Q: The target is a bacterial DUF4304 domain-containing protein.

Target sequence: MQTNSMLELARETRKKIRGVFRERVDTIAGYDFVDEPNHQMFKLNFAAYNYSWVQFNYENDFFEIYVFFNSDEGLLLSKENSRYSEISDWDSYLKEIMTKIESHIPEKYLKAKGWR

Starting antibody Fv, with heavy (HC) and light (LC) chains each numbered sequentially: VH: QVQLLESGGKLVKPGGSLRLSCAASGFLFKLYSFIWIRQAPGKGLEWISYISDFRGSTIYADSLMGRFTISRDNAKNSLYLQMNSLRTEDTAVYYCAREGIVGWDDLFASTVLGHWGQGTLVTVSS VL: DIVMTQSPLSLPVTPGEPASISCRSSQSLQFSDFGNYLEWYLQKPGQSPQLLIYLASNRFSGVPDRFSGSGSGTDFTLKISRVEAEDAGVYYCMQPLSTRRTFGGGTKVEIK

A: All structures here are computed, so every effect on binding is a prediction rather than a measurement.

Q: What happens with glycine in place of HC Arg55 and glutamate in place of LC Asp33?

A: The pair is predicted to be very harmful, so the starting design remains the reference for comparison. HC Arg55, in CDR-H2, lies against target Glu59 and Phe62, with a backbone hydrogen bond to Glu59 and a hydrogen bond to target Asn81. LC Asp33, in CDR-L1, only grazes target Arg11. The variant cannot be placed reliably on the target. Losing the arginine seems the likelier cause, but the substitutions are not separated.

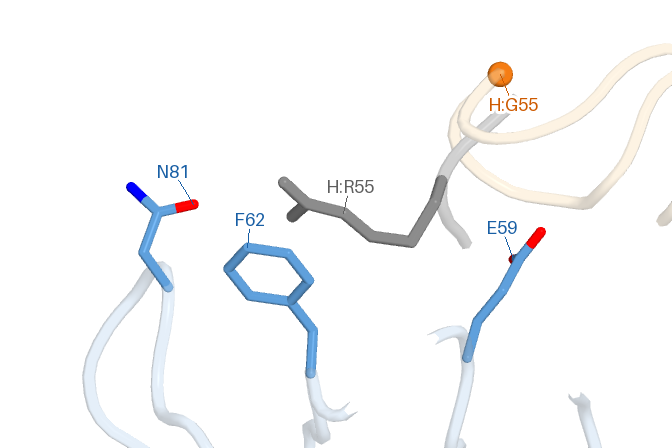
Glycine in place of HC Arg55, overlaid on the earlier pose, with the old residue gray, the new one orange and target Glu59, Phe62 and Asn81 blue. Here and below, any dashes link polar atoms that lie close in one sampled model; the discussion ignores those that don't recur across predictions.

Q: And tyrosine in place of HC Arg55, with glycine in place of LC Thr99?

A: This variant is predicted to bind far more weakly, and the reference stands. Besides the arginine, it gives up a CDR-L3 threonine that skims target Val34 and Glu36. Its pose is too uncertain to show what either new residue does.

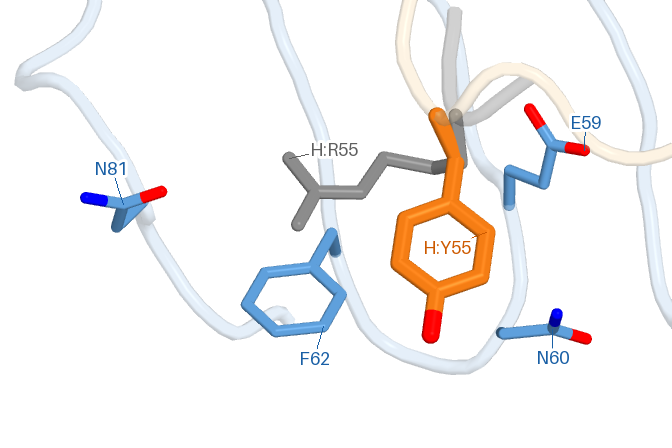
Tyrosine in place of HC Arg55, with target Glu59, Asn60, Phe62 and Asn81.

Q: What about phenylalanine in place of HC Leu107?

A: That is predicted to be helpful, and the variant becomes the reference. In CDR-H3, the leucine rests on target Arg11 and Arg14 and forms a backbone-to-backbone hydrogen bond with Gly30. Phenylalanine keeps these and adds close contact with target Leu7, Gly30 and Phe33, suggesting that a broad ring fills this partly nonpolar patch better. Elsewhere, LC Thr99 gains a hydrogen bond to target Glu36, while HC Phe108 loses contact with target Gly30.

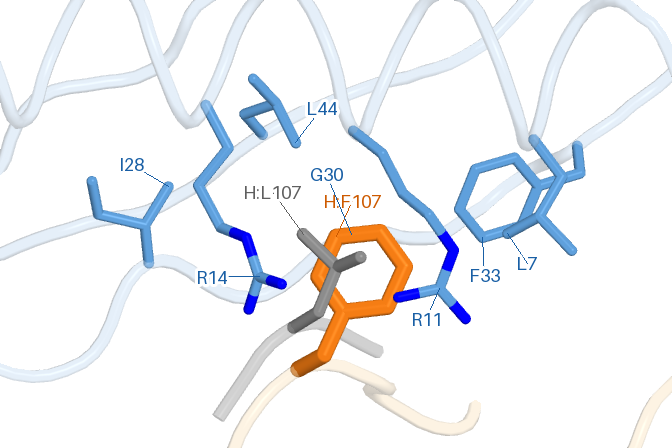
Phenylalanine in place of HC Leu107, with target Leu7, Arg11, Arg14, Ile28, Gly30, Phe33 and Leu44.

Q: On that background, how does histidine in place of HC Arg55 fare?

A: It is predicted to bind much more weakly and is dropped. Histidine still meets target Glu59 and Phe62, but the hydrogen bonds to Glu59 and Asn81 disappear. Simply covering this surface appears to be insufficient.

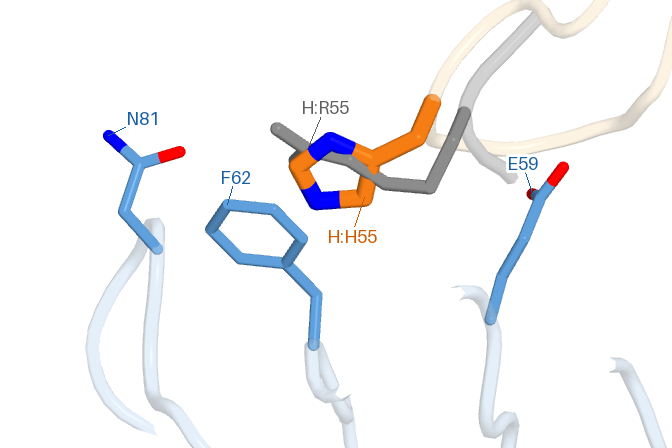
Histidine in place of HC Arg55, with target Glu59, Phe62 and Asn81.

Q: What does lysine in place of HC Arg55 do?

A: Lysine is predicted to be harmful, so arginine stays. It preserves the positive charge, the contact with target Glu59 and Phe62, and the backbone hydrogen bond, but misses target Asn81. Arginine's longer reach and branched hydrogen-bonding tip may matter beyond charge alone.

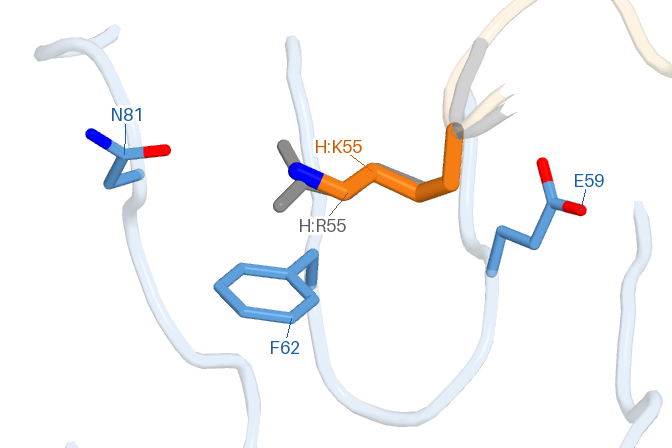
Lysine in place of HC Arg55, with target Glu59, Phe62 and Asn81.

Q: The next step puts glycine in place of HC Ser57. What follows?

A: The design is predicted to bind more weakly, leaving the reference unchanged. This CDR-H2 serine touches target His39 and hydrogen-bonds to Glu59, whereas glycine offers only a backbone hydrogen bond to Glu59. HC Phe107 also loses contact with target Arg11, Gly30 and Phe33. The missing side chain, or a more flexible loop, could account for the result.

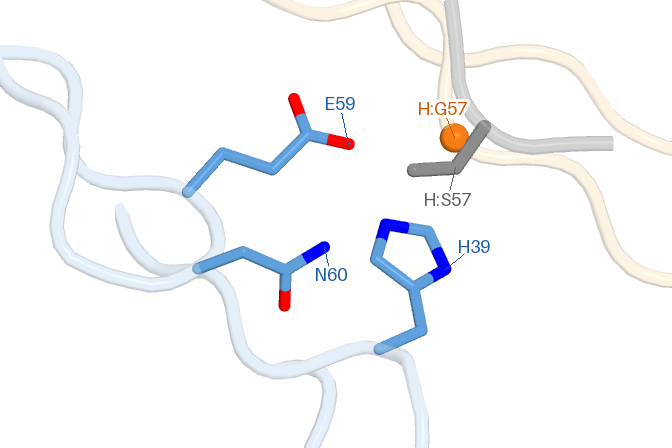
Glycine in place of HC Ser57, with target His39, Glu59 and Asn60.

Q: How about asparagine in place of HC Arg55?

A: It is predicted to be very harmful and is not kept. The short amide hardly reaches target Glu59 and Phe62 and loses arginine's hydrogen bonds. New contacts appear elsewhere, including a hydrogen bond from HC Ser33 to target Lys43, but apparently cannot compensate.

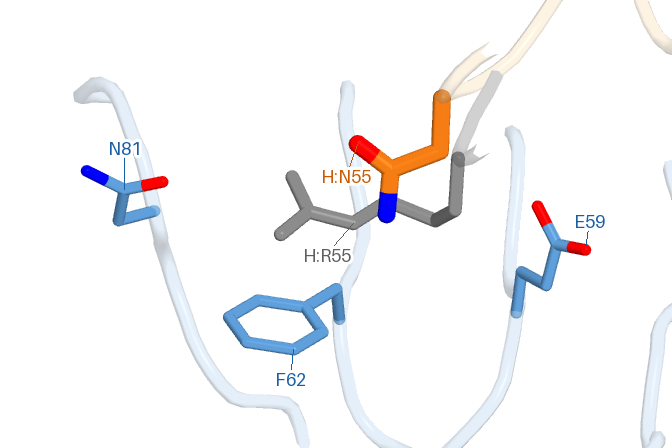
Asparagine in place of HC Arg55, with target Glu59, Phe62 and Asn81.

Q: And leucine in place of HC Asp53, together with glutamine in place of HC Arg55?

A: Together they are predicted to be harmful, and neither carries forward. In CDR-H2, leucine trades aspartate's salt bridge with target Lys43 for plain contact with Lys43 and Asn57. Glutamine, like lysine, retains the interactions with target Glu59 and Phe62 but lacks the bond to Asn81. Either loss could contribute.

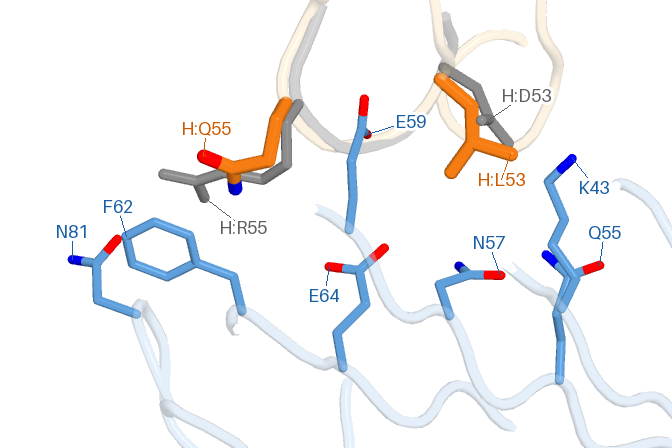
Leucine in place of HC Asp53 and glutamine in place of HC Arg55, with target Lys43, Gln55, Asn57, Glu59, Phe62, Glu64 and Asn81.

Q: What comes of valine in place of LC Ser32?

A: This substitution is predicted to be harmless but brings no clear gain, so the reference keeps serine. Either residue at this CDR-L1 position only brushes target Leu7, which probably leaves valine little chance to bury its nonpolar surface.

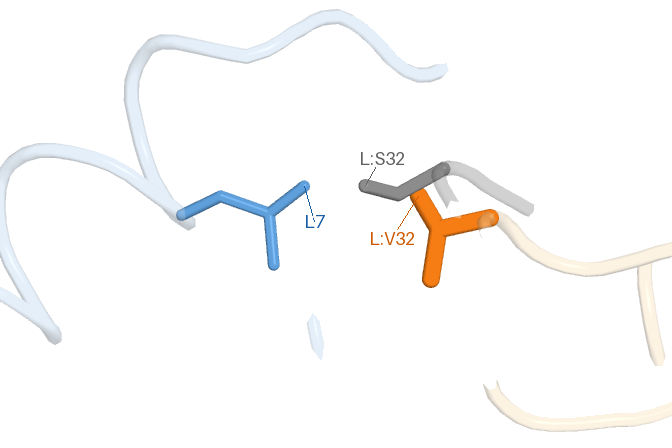
Valine in place of LC Ser32, with target Leu7.

Q: What about isoleucine in place of HC Phe107?

A: With isoleucine, the design is predicted to bind more weakly, so phenylalanine stays. The backbone bond to target Gly30 and the contact with Arg14 survive, but the fit against target Leu7, Arg11, Gly30 and Phe33 is lost. A compact, branched side chain seems unable to span the patch as the ring does.

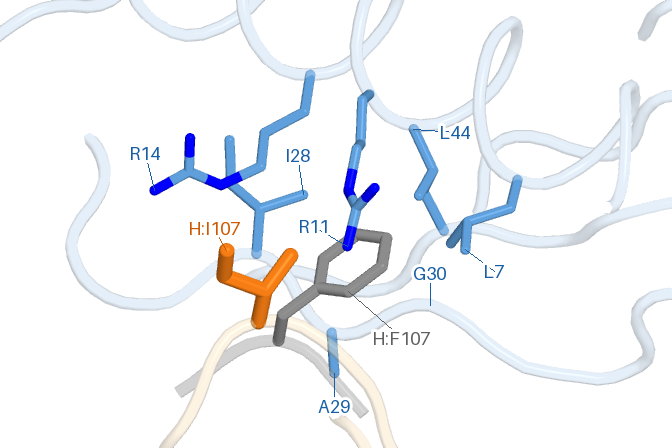
Isoleucine in place of HC Phe107, with target Leu7, Arg11, Arg14, Ile28, Ala29, Gly30 and Leu44.

Q: And glycine in place of LC Ser98?

A: That is predicted to be harmful and is set aside. The CDR-L3 serine makes only glancing contact with target Glu36, and glycine has no lasting partner on the target. So small a change in contacts does not explain the result.

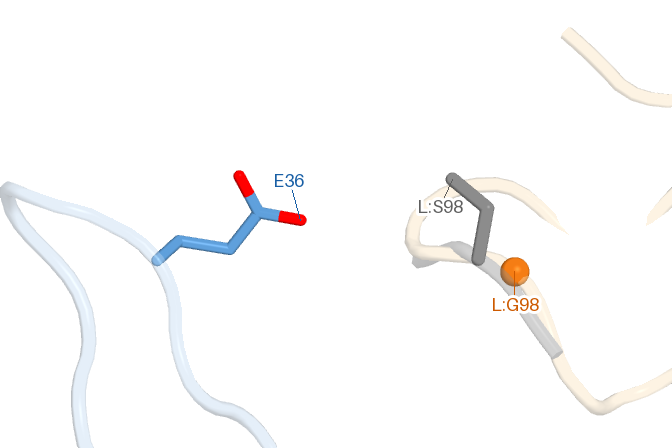
Glycine in place of LC Ser98, with target Glu36.

Q: How does valine in place of HC Phe108 turn out?

A: The variant is predicted to bind more weakly, and the reference holds. Both side chains sit against target Phe33 from CDR-H3, so the contacts give no clear reason. An aromatic ring may cover that partner more fully than valine can.

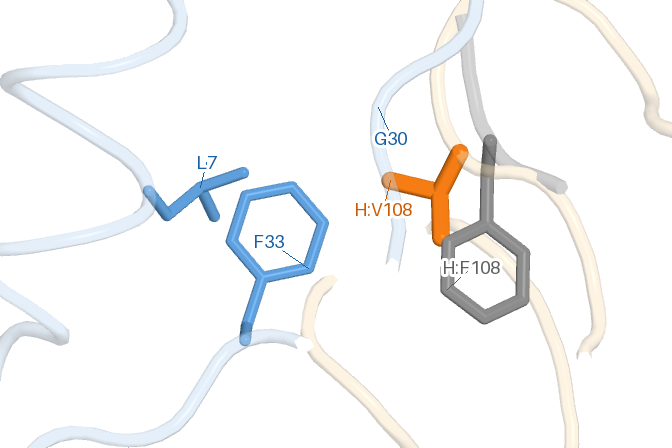
Valine in place of HC Phe108, with target Leu7, Gly30 and Phe33.

Q: What is the effect of glycine in place of HC Phe107?

A: Glycine is predicted to be harmful and is discarded. The ring's contacts vanish along with the backbone bond to target Gly30, leaving a faint touch on target Ala29. Farther away, HC Lys30 and Leu31 lose contact with target Tyr66 and Phe68, respectively. A bulky side chain here may help hold the backbone in position, since leucine, isoleucine and phenylalanine all keep that bond.

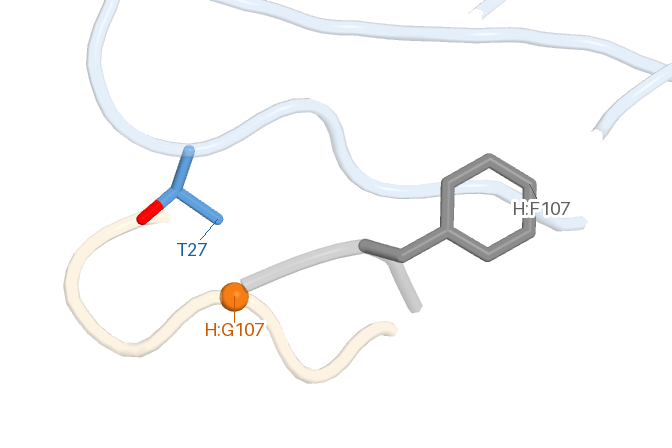
Glycine in place of HC Phe107, with the old binder overlaid on the new pose and target Thr27 shown.

Q: What about glutamine in place of HC Tyr50?

A: This design is predicted to bind more weakly, so tyrosine remains. The CDR-H2 ring just reaches target His39 and Met41, while glutamine makes no consistent contact. Those marginal contacts explain little, though the ring might also support neighboring binder residues.

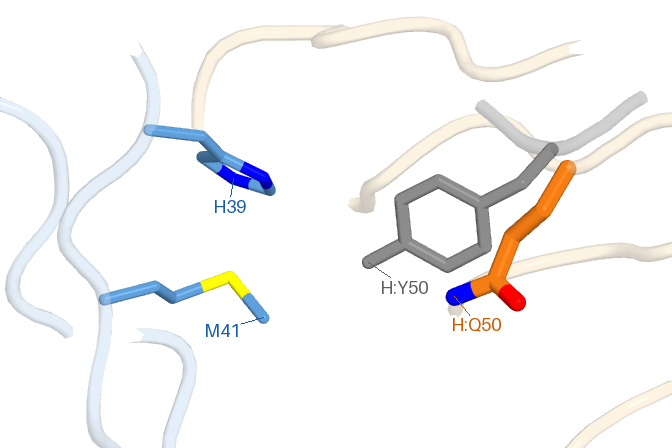
Glutamine in place of HC Tyr50, with target His39 and Met41.

Q: The next step puts histidine in place of HC Ile101 and tryptophan in place of HC Ala109. How does it fare?

A: The pair is predicted to be helpful, and both CDR-H3 substitutions enter the reference. Histidine keeps isoleucine's contact with target Tyr31 and also touches and hydrogen-bonds to target Asp32. Tryptophan keeps alanine's backbone bond with target Gly30 and its contact with Tyr31, while extending to target Ala29 and Asn45. A polar partner for the aspartate and a larger buried ring are both plausible gains, but neither can be credited alone. There are costs too: HC Trp104 loses contact with target Ala29, and HC Asp53 comes near the similarly charged target Asp32.

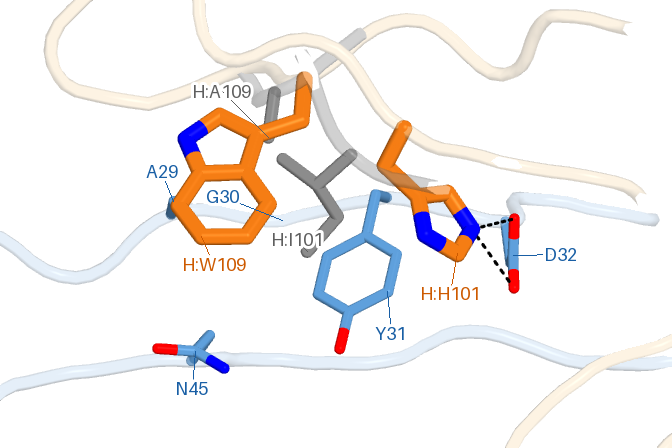
Histidine in place of HC Ile101 and tryptophan in place of HC Ala109, with target Ala29, Gly30, Tyr31, Asp32 and Asn45.

Q: And isoleucine in place of HC Ser57?

A: The variant is predicted to bind more tightly and becomes the reference. In the preceding design, serine offers only a hydrogen bond to target Glu59. Isoleucine gives that up and settles against target His39 and Glu59. Taken with the glycine result, this suggests that filling the space matters more than the hydrogen bond.

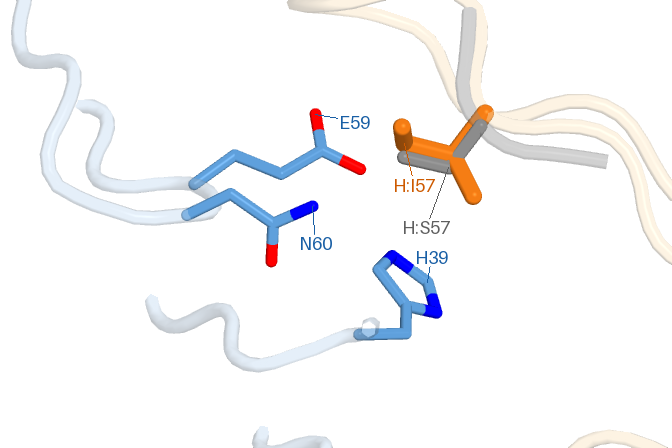
Isoleucine in place of HC Ser57, with target His39, Glu59 and Asn60.

Q: Which design is best overall?

A: The one carrying HC Ile57, His101, Phe107 and Trp109, with the LC unchanged. It is predicted to bind far more tightly than the start, and its interface is modeled with confidence.

Final sequence: VH: QVQLLESGGKLVKPGGSLRLSCAASGFLFKLYSFIWIRQAPGKGLEWISYISDFRGITIYADSLMGRFTISRDNAKNSLYLQMNSLRTEDTAVYYCAREGHVGWDDFFWSTVLGHWGQGTLVTVSS VL: DIVMTQSPLSLPVTPGEPASISCRSSQSLQFSDFGNYLEWYLQKPGQSPQLLIYLASNRFSGVPDRFSGSGSGTDFTLKISRVEAEDAGVYYCMQPLSTRRTFGGGTKVEIK

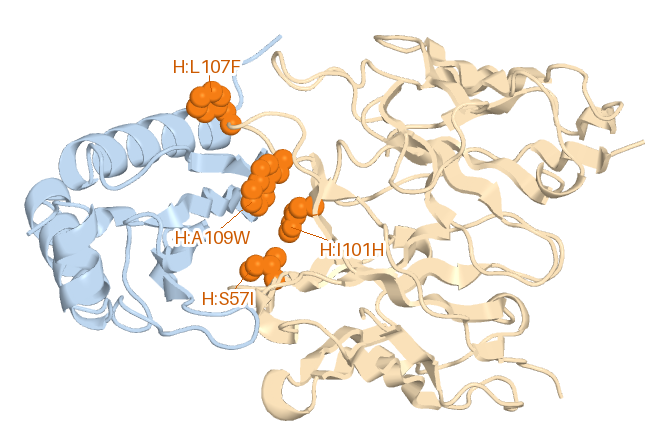
The whole final complex, with the target pale blue, the binder pale orange and side chains that differ from the start as orange spheres.

Q: What does this target want from a binder?

A: In CDR-H2, the predictions favor arginine at HC 55, spanning target Glu59, Phe62 and Asn81, and a nonpolar side chain such as isoleucine at HC 57, beside target His39. HC Phe54 lies across the neighboring strands and HC Asp53 forms a salt bridge with target Lys43, although neither is varied alone.

In CDR-H3, they favor backbone hydrogen bonds from HC 107 and 109 to target Gly30, surrounded by aromatic side chains. Phenylalanine is the best residue tried at HC 107, though its ring contacts are not evident in the final model, and it is preferred to valine at HC 108, against target Phe33. HC His101 and Trp109 are favored as a pair around target Tyr31.

The predictions argue against replacing HC Arg55, even with lysine, against smaller side chains at HC 50, 107 or 108, and against glycine at HC 57 or LC 98.